Side-chain choices in a minibinder for a DUF402 protein

The target is a DUF402 domain-containing protein from Actinomycetes.

Target sequence: MSDRRWRPGETVVERFHRPDGSIGQIHPLRVLEDDGRVLLAWLPAGTPIVGSRLADGRLMRDAPLEQRFRIPRVPVADSWHGASTLRRIPEDEWSSVWWFFDLEGRFKNWYVNLEIPLGRTPGAVDRIDGVLDVVVERDGSWRWDDEDEAEAALEVGRLTLDQFDRLRAEGERIGALAERGAYPFDGTGTDFRPDAGWPAPELPAELSPRSGGGSAPARR

Starting binder sequence: MTNQERLDAARERLAANPDGVSRAMWALLAAAHTAIEAGDPKWASQVLTGLEKSIDEDDARRQ

Structure prediction before any mutation:
Amino acid sequence: MSDRRWRPGETVVERFHRPDGSIGQIHPLRVLEDDGRVLLAWLPAGTPIVGSRLADGRLMRDAPLEQRFRIPRVPVADSWHGASTLRRIPEDEWSSVWWFFDLEGRFKNWYVNLEIPLGRTPGAVDRIDGVLDVVVERDGSWRWDDEDEAEAALEVGRLTLDQFDRLRAEGERIGALAERGAYPFDGTGTDFRPDAGWPAPELPAELSPRSGGGSAPARR
Amino acid sequence: MTNQERLDAARERLAANPDGVSRAMWALLAAAHTAIEAGDPKWASQVLTGLEKSIDEDDARRQ
């Protein structure tokens, strides 16, 4: 494993692992800044991603809560829809902060993805999705998101009680920052515009045969 | 069908329709190959299921 900082302009992936060690979603990101602890990166709307569905083909939100964590999930080809995101992904915090921008490039709100950090591998930042999330509005008001889903996850053991308590504590820490207008909710990044010449980040070729002929990368 | 047979069939389907193939589909094909090479048949099967669904949905859109 490398402790390298990624350089501006590189493509890395964010991998959302499932508790059984399988990979759920994979999002390619354009690196903006990285100090080795905090990654700041961009994912534009429309970018191809590896998404996730229930093995029966439904979206998770279309299934009753009691089924969402009981039915196996499979990775699928998908696109990052909705809003382009600027993401702040720290190695040592149980959250990442996403700035959502509409199709006209206007800042909408923050979405705080509560996550369990797993560190980095070459080309990837690895997290477990915490199910529970926080939405922060432009005026600093905030609310929990997906509380009922997080409680369902706790009931079936997708989250342990210790994980749930720590995720809640992280959400409360974030809420306090929002109420004070403290970084990252102080207006930093809300006028972000990607360079007009930036290509969308691409899922890495190490998951496919190379152009020069050779073996696929080993998975470990 | 074995995972290797499923992989070979999926590769053939992607090659037959290059304009409809997304980079995510190629990434899933590569992930399935890697899982087979690593001796992880359960994960390989899960990836192939998702890839097959993705290809089926693209084929249906073309009709």
């Amino acid at each position: 494993m490398s402790d390298r900082r990624w350089r501006p302009g590189e493509t890395v992936v964010e991998r959302f692992h499932r508790p059984d060690g399988s990979i759920g979603q994979i999002h390619p990101l354009r690196v903006l800044e990285d100090d080795g602890r905090v990654l700041l990166a961009w994912l534009p709307a429309g970018t191809p991603i590896v998404g996730s569905r229930l093995a029966d083909g439904r979206l998770m939100r279309d299934a009753p809560l009691e089924q969402r964590f009981r039915i196996p999930r499979v990775p699928v080809a998908d696109s990052w829809h909705g809003a382009s995101t600027l993401r702040r992904i720290p190695e040592d915090e149980w959250s990442s902060v996403w700035w959502f921008f509409d199709l006209e490039g206007r800042f909408k709100n923050w979405y705080v993805n509560l996550e369990i950090p797993l560190g980095r591998t070459p080309g990837a930042v690895d997290r477990i999705d915490g199910v529970l999330d926080v939405v922060v509005e432009r005026d600093g008001s905030w609310r929990w998101d997906d509380e009922d889903e997080a409680e369902a996850a706790l009931e079936v053991g997708r989250l342990t009680l210790d994980q749930f308590d720590r995720l809640r504590a992280e959400g409360e820490r974030i809420g306090a920052l929002a109420e004070r207008g403290a970084y990252p909710f102080d207006g930093t990044g809300t006028d972000f515009r990607p360079d007009a010449g930036w290509p969308a980040p691409e899922l890495p070729a190490e998951l496919s045969p190379r152009s020069g002929g050779g073996s696929a990368p080993a998975r470990r | 069908m074995t995972n290797q047979e499923r992989l070979d069939a999926a590769r053939e389907r992607l090659a037959a329709n290059p304009d409809g193939v997304s980079r995510a589909m190629w990434a899933l094909l590569a992930a399935a190959h890697t899982a087979i090479e690593a001796g992880d048949p359960k994960w390989a099967s899960q990836v192939l299921t998702g890839l097959e669904k993705s290809i089926d949905e693209d084929d249906a859109r073309r009709q």

Every structure and binding effect described here is computed, and none has been measured.

Problem: Is there any binding penalty from L28P, in the binder's second helix?

Solution: Yes, a large predicted penalty. L28 rests against the target's V50, P75, V76 and A77, whereas the proline candidate cannot be placed reliably on the target. Proline removes much of that hydrophobic surface and tends to disrupt helices, and either effect could be responsible. The starting design remains the running best.

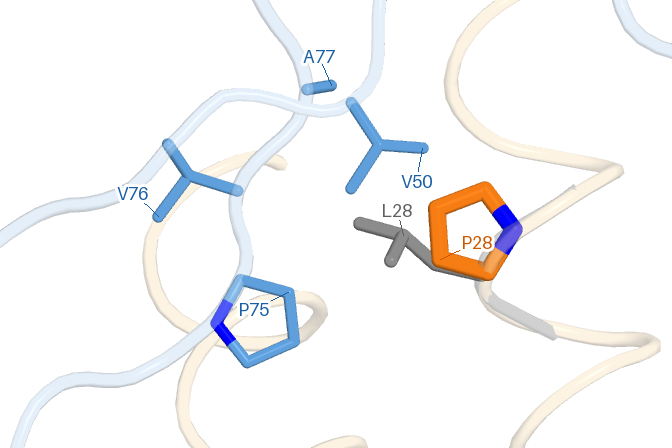
L28P laid onto the earlier pose by target V50, P75, V76 and A77, with the old side chain gray, the new one orange and target residues blue. Here and below, any dashes link polar atoms that lie close in one sampled model; the text goes by what most predictions agree on, which may be fewer bonds.

Problem: What consequence does W26L, also in the second helix, have for binding?

Solution: Predicted binding is about unchanged. Neither tryptophan nor leucine keeps a lasting contact with the target here, which probably explains why losing the big ring matters so little. The running best keeps W26.

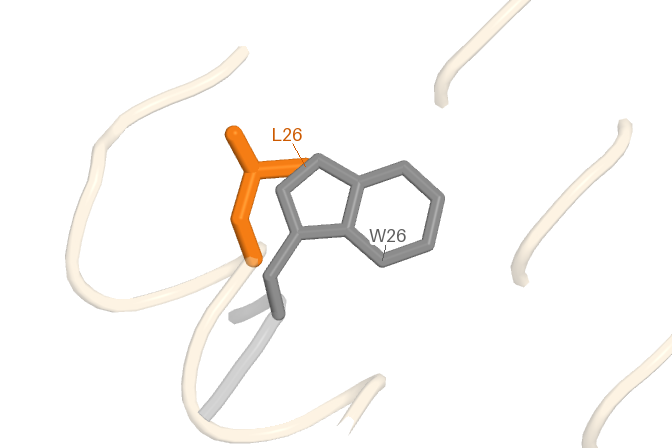
W26L, with no target residue near enough to draw.

Problem: What is the verdict on A27L, one position along: tighter, looser or the same binding?

Solution: Tighter, by prediction. Alanine lies against L203 and L207 in a target loop, and the longer leucine keeps both while reaching P204 and E206. Fuller coverage of that loop may account for the gain. Elsewhere, binder M25 meets target A77 as binder L28 lets go of it, and binder K53 settles against target A55. A27L joins the running best.

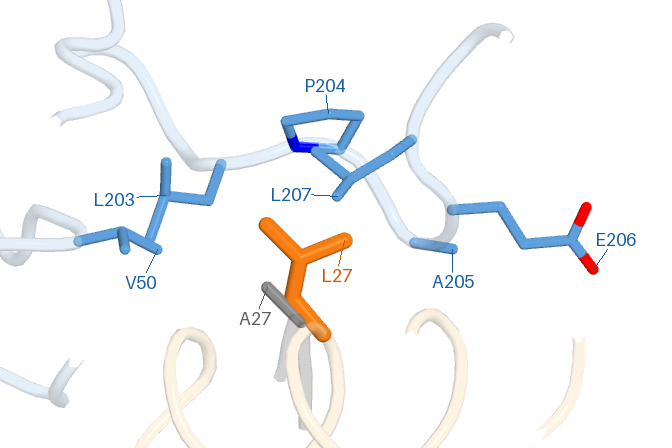
A27L beside target V50, L203, P204, A205, E206 and L207.

Problem: How does predicted affinity change with A31M, a turn farther along the second helix?

Solution: Predicted affinity rises. Alanine has no stable partner on the target, but methionine reaches I26 on a target strand. A flexible, nonpolar side chain suits an isoleucine neighbour, and this seems to outweigh the loss of packing between binder K53 and target A55. The running best now carries A27L and A31M.

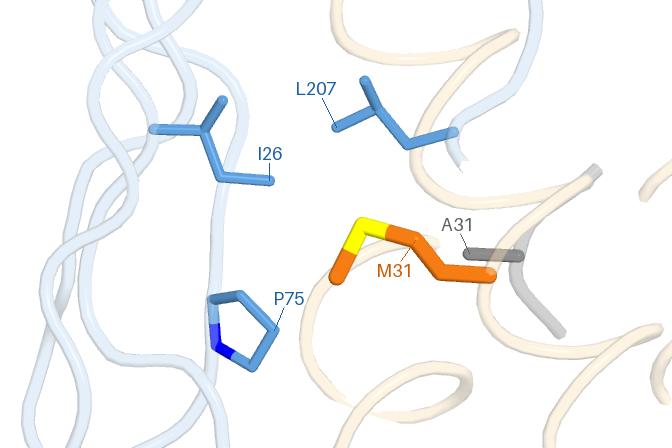
A31M beside target I26, P75 and L207.

Problem: Does K42E, in the binder's third helix, compromise recognition of the target?

Solution: Yes, modelled recognition suffers badly. The lysine makes no sustained contact, the glutamate only grazes target R219, and binder L28 loses target V50. Reversing the charge may disturb the local electrostatics, but the contacts do not explain so large a drop. K42 stays.

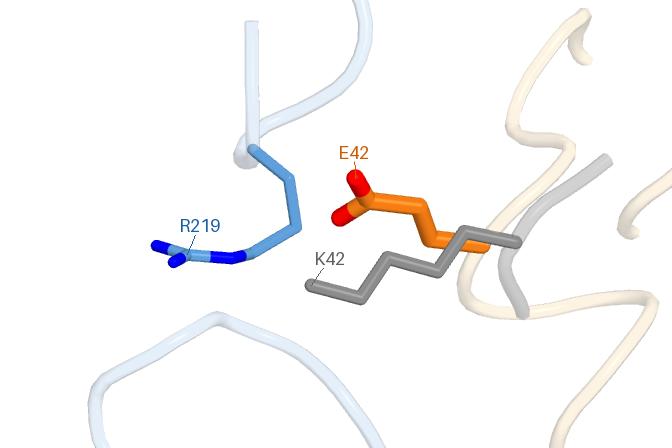
K42E with target R219.

Problem: Does Q46E, in the same helix, carry any binding penalty?

Solution: Yes, a heavy one is predicted. Glutamine brushes the target's P72, R73, V74 and P75. Glutamate instead forms a hydrogen bond to target H17, while binder L28 parts from target V50. The two side chains are similar in shape, so the added charge is the likely problem, and the new hydrogen bond does not make up for it. Q46 stays.

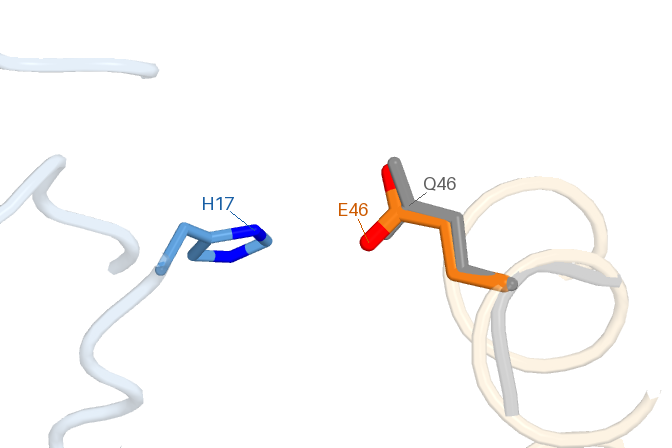
Q46E with target H17, the old binder laid onto the new pose.

Problem: What does L51K, farther along the third helix, do to binding?

Solution: Computed binding becomes much weaker. L51 makes only glancing contact with target P75, yet with lysine there is no dependable bound arrangement. That faint contact hardly explains the result. Perhaps a hydrophobic residue here supports the binder's own fold in a way that a charged one cannot. L51 is retained.

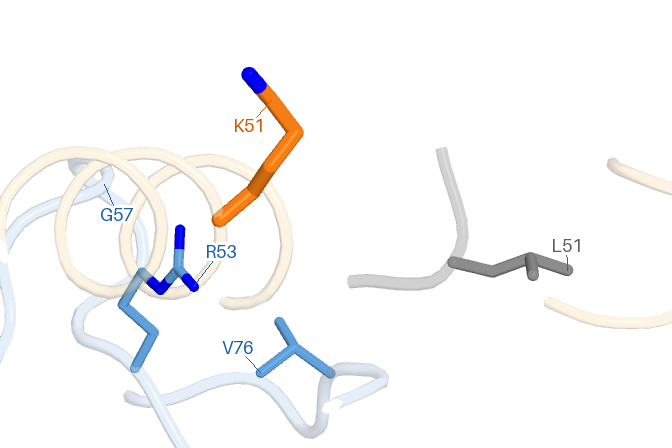
L51K laid onto the earlier pose, with target R53, G57 and V76.

Problem: Is binding tighter, looser or the same with M31W, in the second helix?

Solution: Far looser in the prediction. Methionine leans on target I26. Tryptophan touches the target's I23, I26, P75 and P209 and hydrogen-bonds to the backbone of its L207, but the binder shifts, pulling its L28 off target V50 and its W43 off target S22. The rigid ring appears too bulky to fit without disturbing the rest of the interface. The running best keeps M31.

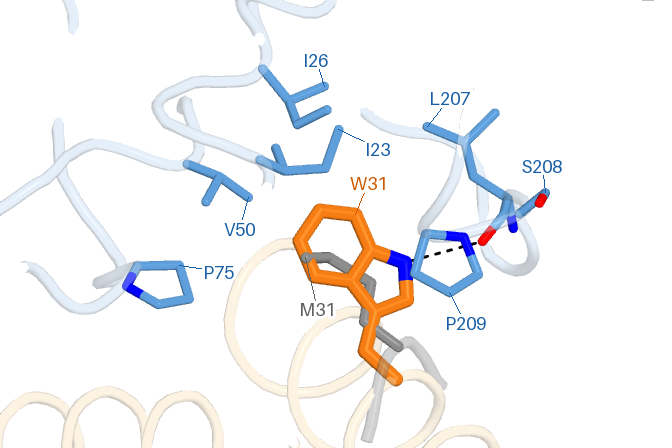
M31W among target I23, I26, V50, P75, L207, S208 and P209.

Problem: What happens to predicted affinity with K53R, in the binder's third helix?

Solution: Predicted affinity falls. In the running best, the lysine hydrogen-bonds to the backbone of target A55. Arginine holds no consistent contact, and the binder sits differently on the target. Both residues are positive, so the shape of arginine's broad, flat tip is a more plausible cause than charge. The mutation is dropped.

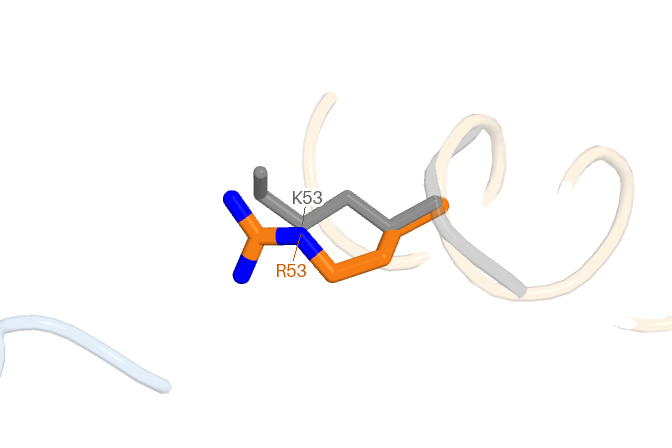
K53R with the old binder laid onto the new pose and no target residue near enough to draw.

Problem: Is recognition of the target compromised by V47A, in the third helix?

Solution: Yes, severely, according to the prediction. Valine sits against the ring of target P75, while alanine merely skims target I23. The binder shifts, and its L27, L28 and W43 lose target L203, V50 and S22, respectively. Valine's branched side chain may act as a support that keeps these other residues seated. V47 stays.

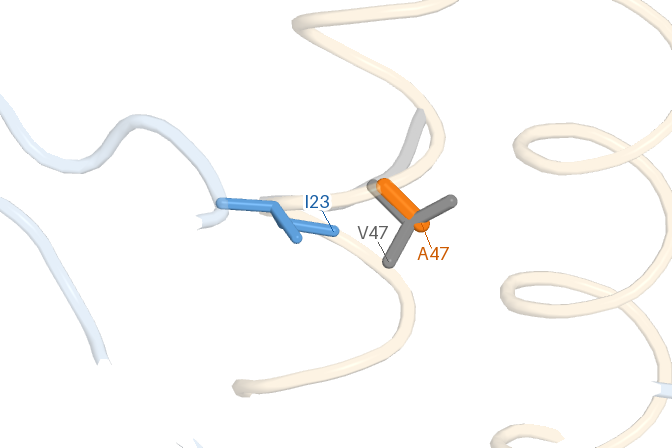
V47A with target I23, the old binder laid onto the new pose.

Problem: Is there any binding penalty from L27A, which restores the starting residue in the second helix?

Solution: Essentially none is predicted, and no bonus either. Leucine now spans target I26, L203, P204, E206 and L207, of which alanine keeps only L203. However, binder L28 regains target A77 and binder M31 picks up target P75. Such compensation may be why leucine matters less now than it did before M31 was present. The running best keeps L27.

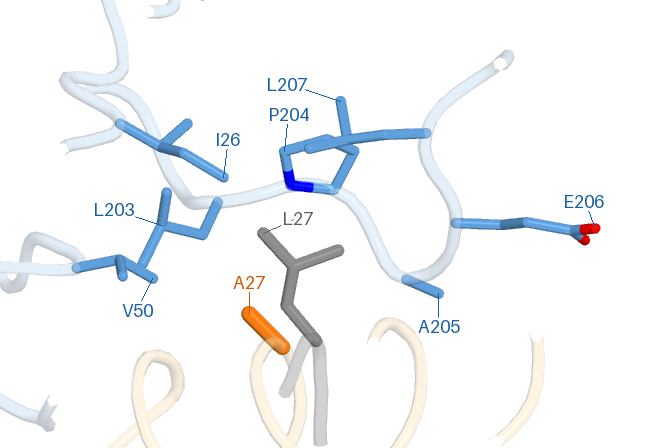
L27A beside target I26, V50, L203, P204, A205, E206 and L207.

Problem: What consequence does L28R, next door in that helix, have for binding?

Solution: Binding is expected to become far weaker. Leucine nestles against target V50, P75 and V76, and the arginine candidate finds no convincing placement. This nonpolar patch probably offers a charged group too little in return for leaving water. L28 stays.

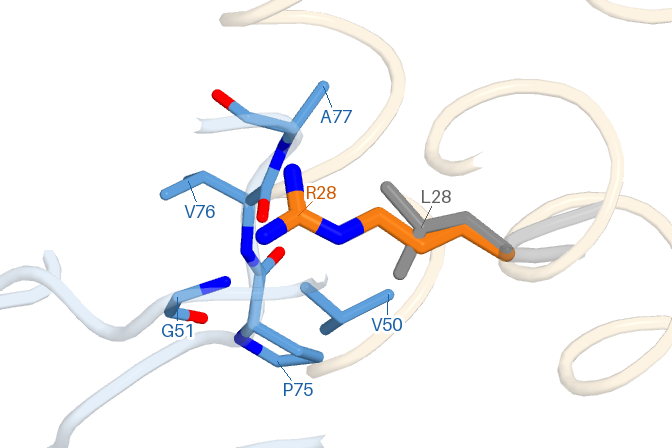
L28R laid onto the earlier pose, with target V50, G51, P75, V76 and A77.

Problem: What is the verdict on K53I, in the third helix: tighter, looser or the same?

Solution: Tighter, as modelled. The lysine's hydrogen bond to the backbone of target A55 gives way to light contacts with the target's R53, L54, A55, G57, V74 and V76. Isoleucine may suit this largely nonpolar surface, and unlike lysine or arginine it brings no positive charge near the target's own R53. With contacts so faint, both explanations are tentative. K53I joins A27L and A31M in the running best.

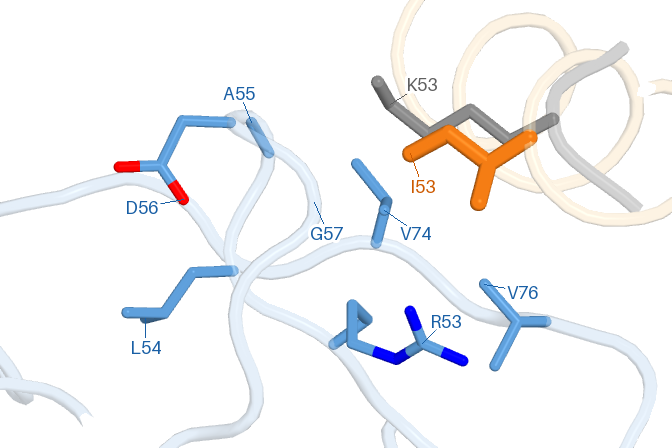
K53I beside target R53, L54, A55, D56, G57, V74 and V76.

Problem: How does predicted affinity respond to L28Y, in the second helix?

Solution: Predicted affinity falls steeply. Where leucine covers target V50, P75 and V76, tyrosine lies against target I23 and P75, with the binder in a different pose. Its long ring and polar hydroxyl seem a poor match for the space that leucine fills. L28 is retained.

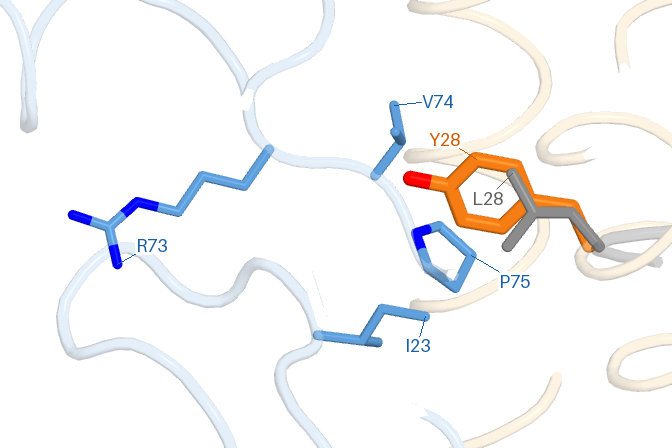
L28Y with target I23, R73, V74 and P75, the old binder laid onto the new pose.

Problem: Does L51W, in the third helix, compromise recognition of the target?

Solution: No, predicted recognition is about the same. Tryptophan, like leucine, just grazes target P75, and a new contact between binder A30 and target E206 brings no clear benefit. Set beside L51K, this suggests that hydrophobic character matters more here than size. The running best keeps L51.

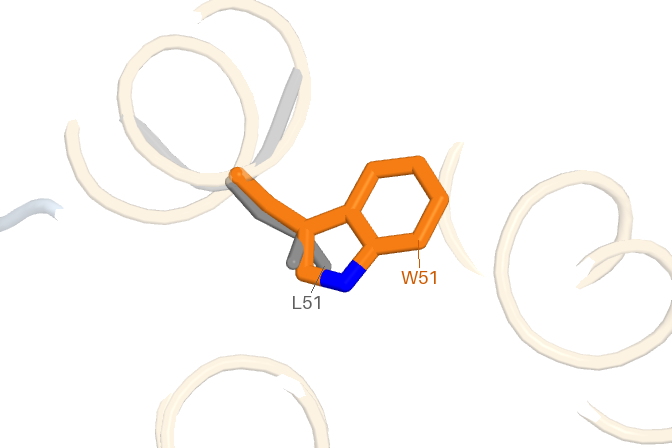
L51W, with no target residue near enough to draw.

The best design in this ranked series carries A27L, A31M and K53I. It is predicted to bind far better than the starting design, and its interface is modelled with confidence.

Final binder sequence: MTNQERLDAARERLAANPDGVSRAMWLLLAMAHTAIEAGDPKWASQVLTGLEISIDEDDARRQ

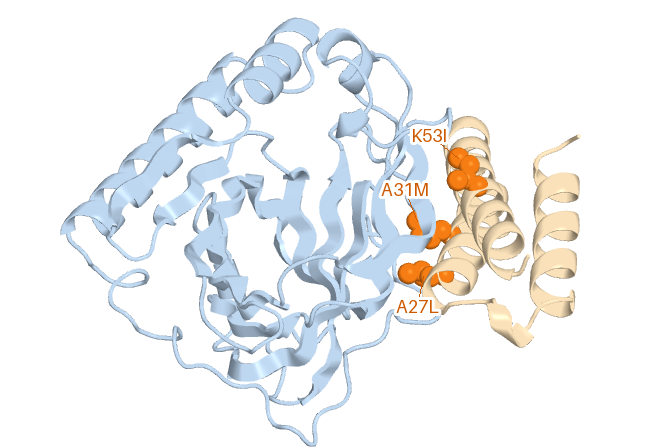
The whole final complex, with the target pale blue, the binder pale orange and the side chains that differ from the start as orange spheres.

Against this target, the predictions favor a hydrophobic center built from well-fitting side chains. On the binder's second helix, L28 covers target V50, P75 and V76, and flexible M31 reaches target I26. Binder A24 and M25 meet target A77. Binder L27 lies along target L203 and E206, although alanine does about as well once M31 is present.

On the third helix, the binder's aromatic W43 covers target S22, I23 and P75, and its T49 meets target V74. The predictions favor valine over alanine at binder position 47, a hydrophobic residue at 51, and isoleucine over lysine or arginine at 53. Polar contacts complete the interface, though no candidate tests them. Binder R23 forms a salt bridge with target E202 and a hydrogen bond to the backbone of target L203, binder S54 hydrogen-bonds to the backbone of target A77, and binder E57 pairs with target R53.

The predictions argue against proline, arginine or tyrosine at binder position 28, tryptophan at 31, glutamate at 42 or 46, and lysine at 51. They favor adding nonpolar reach where it leaves the binder seated, with its L28 still against the target's V50.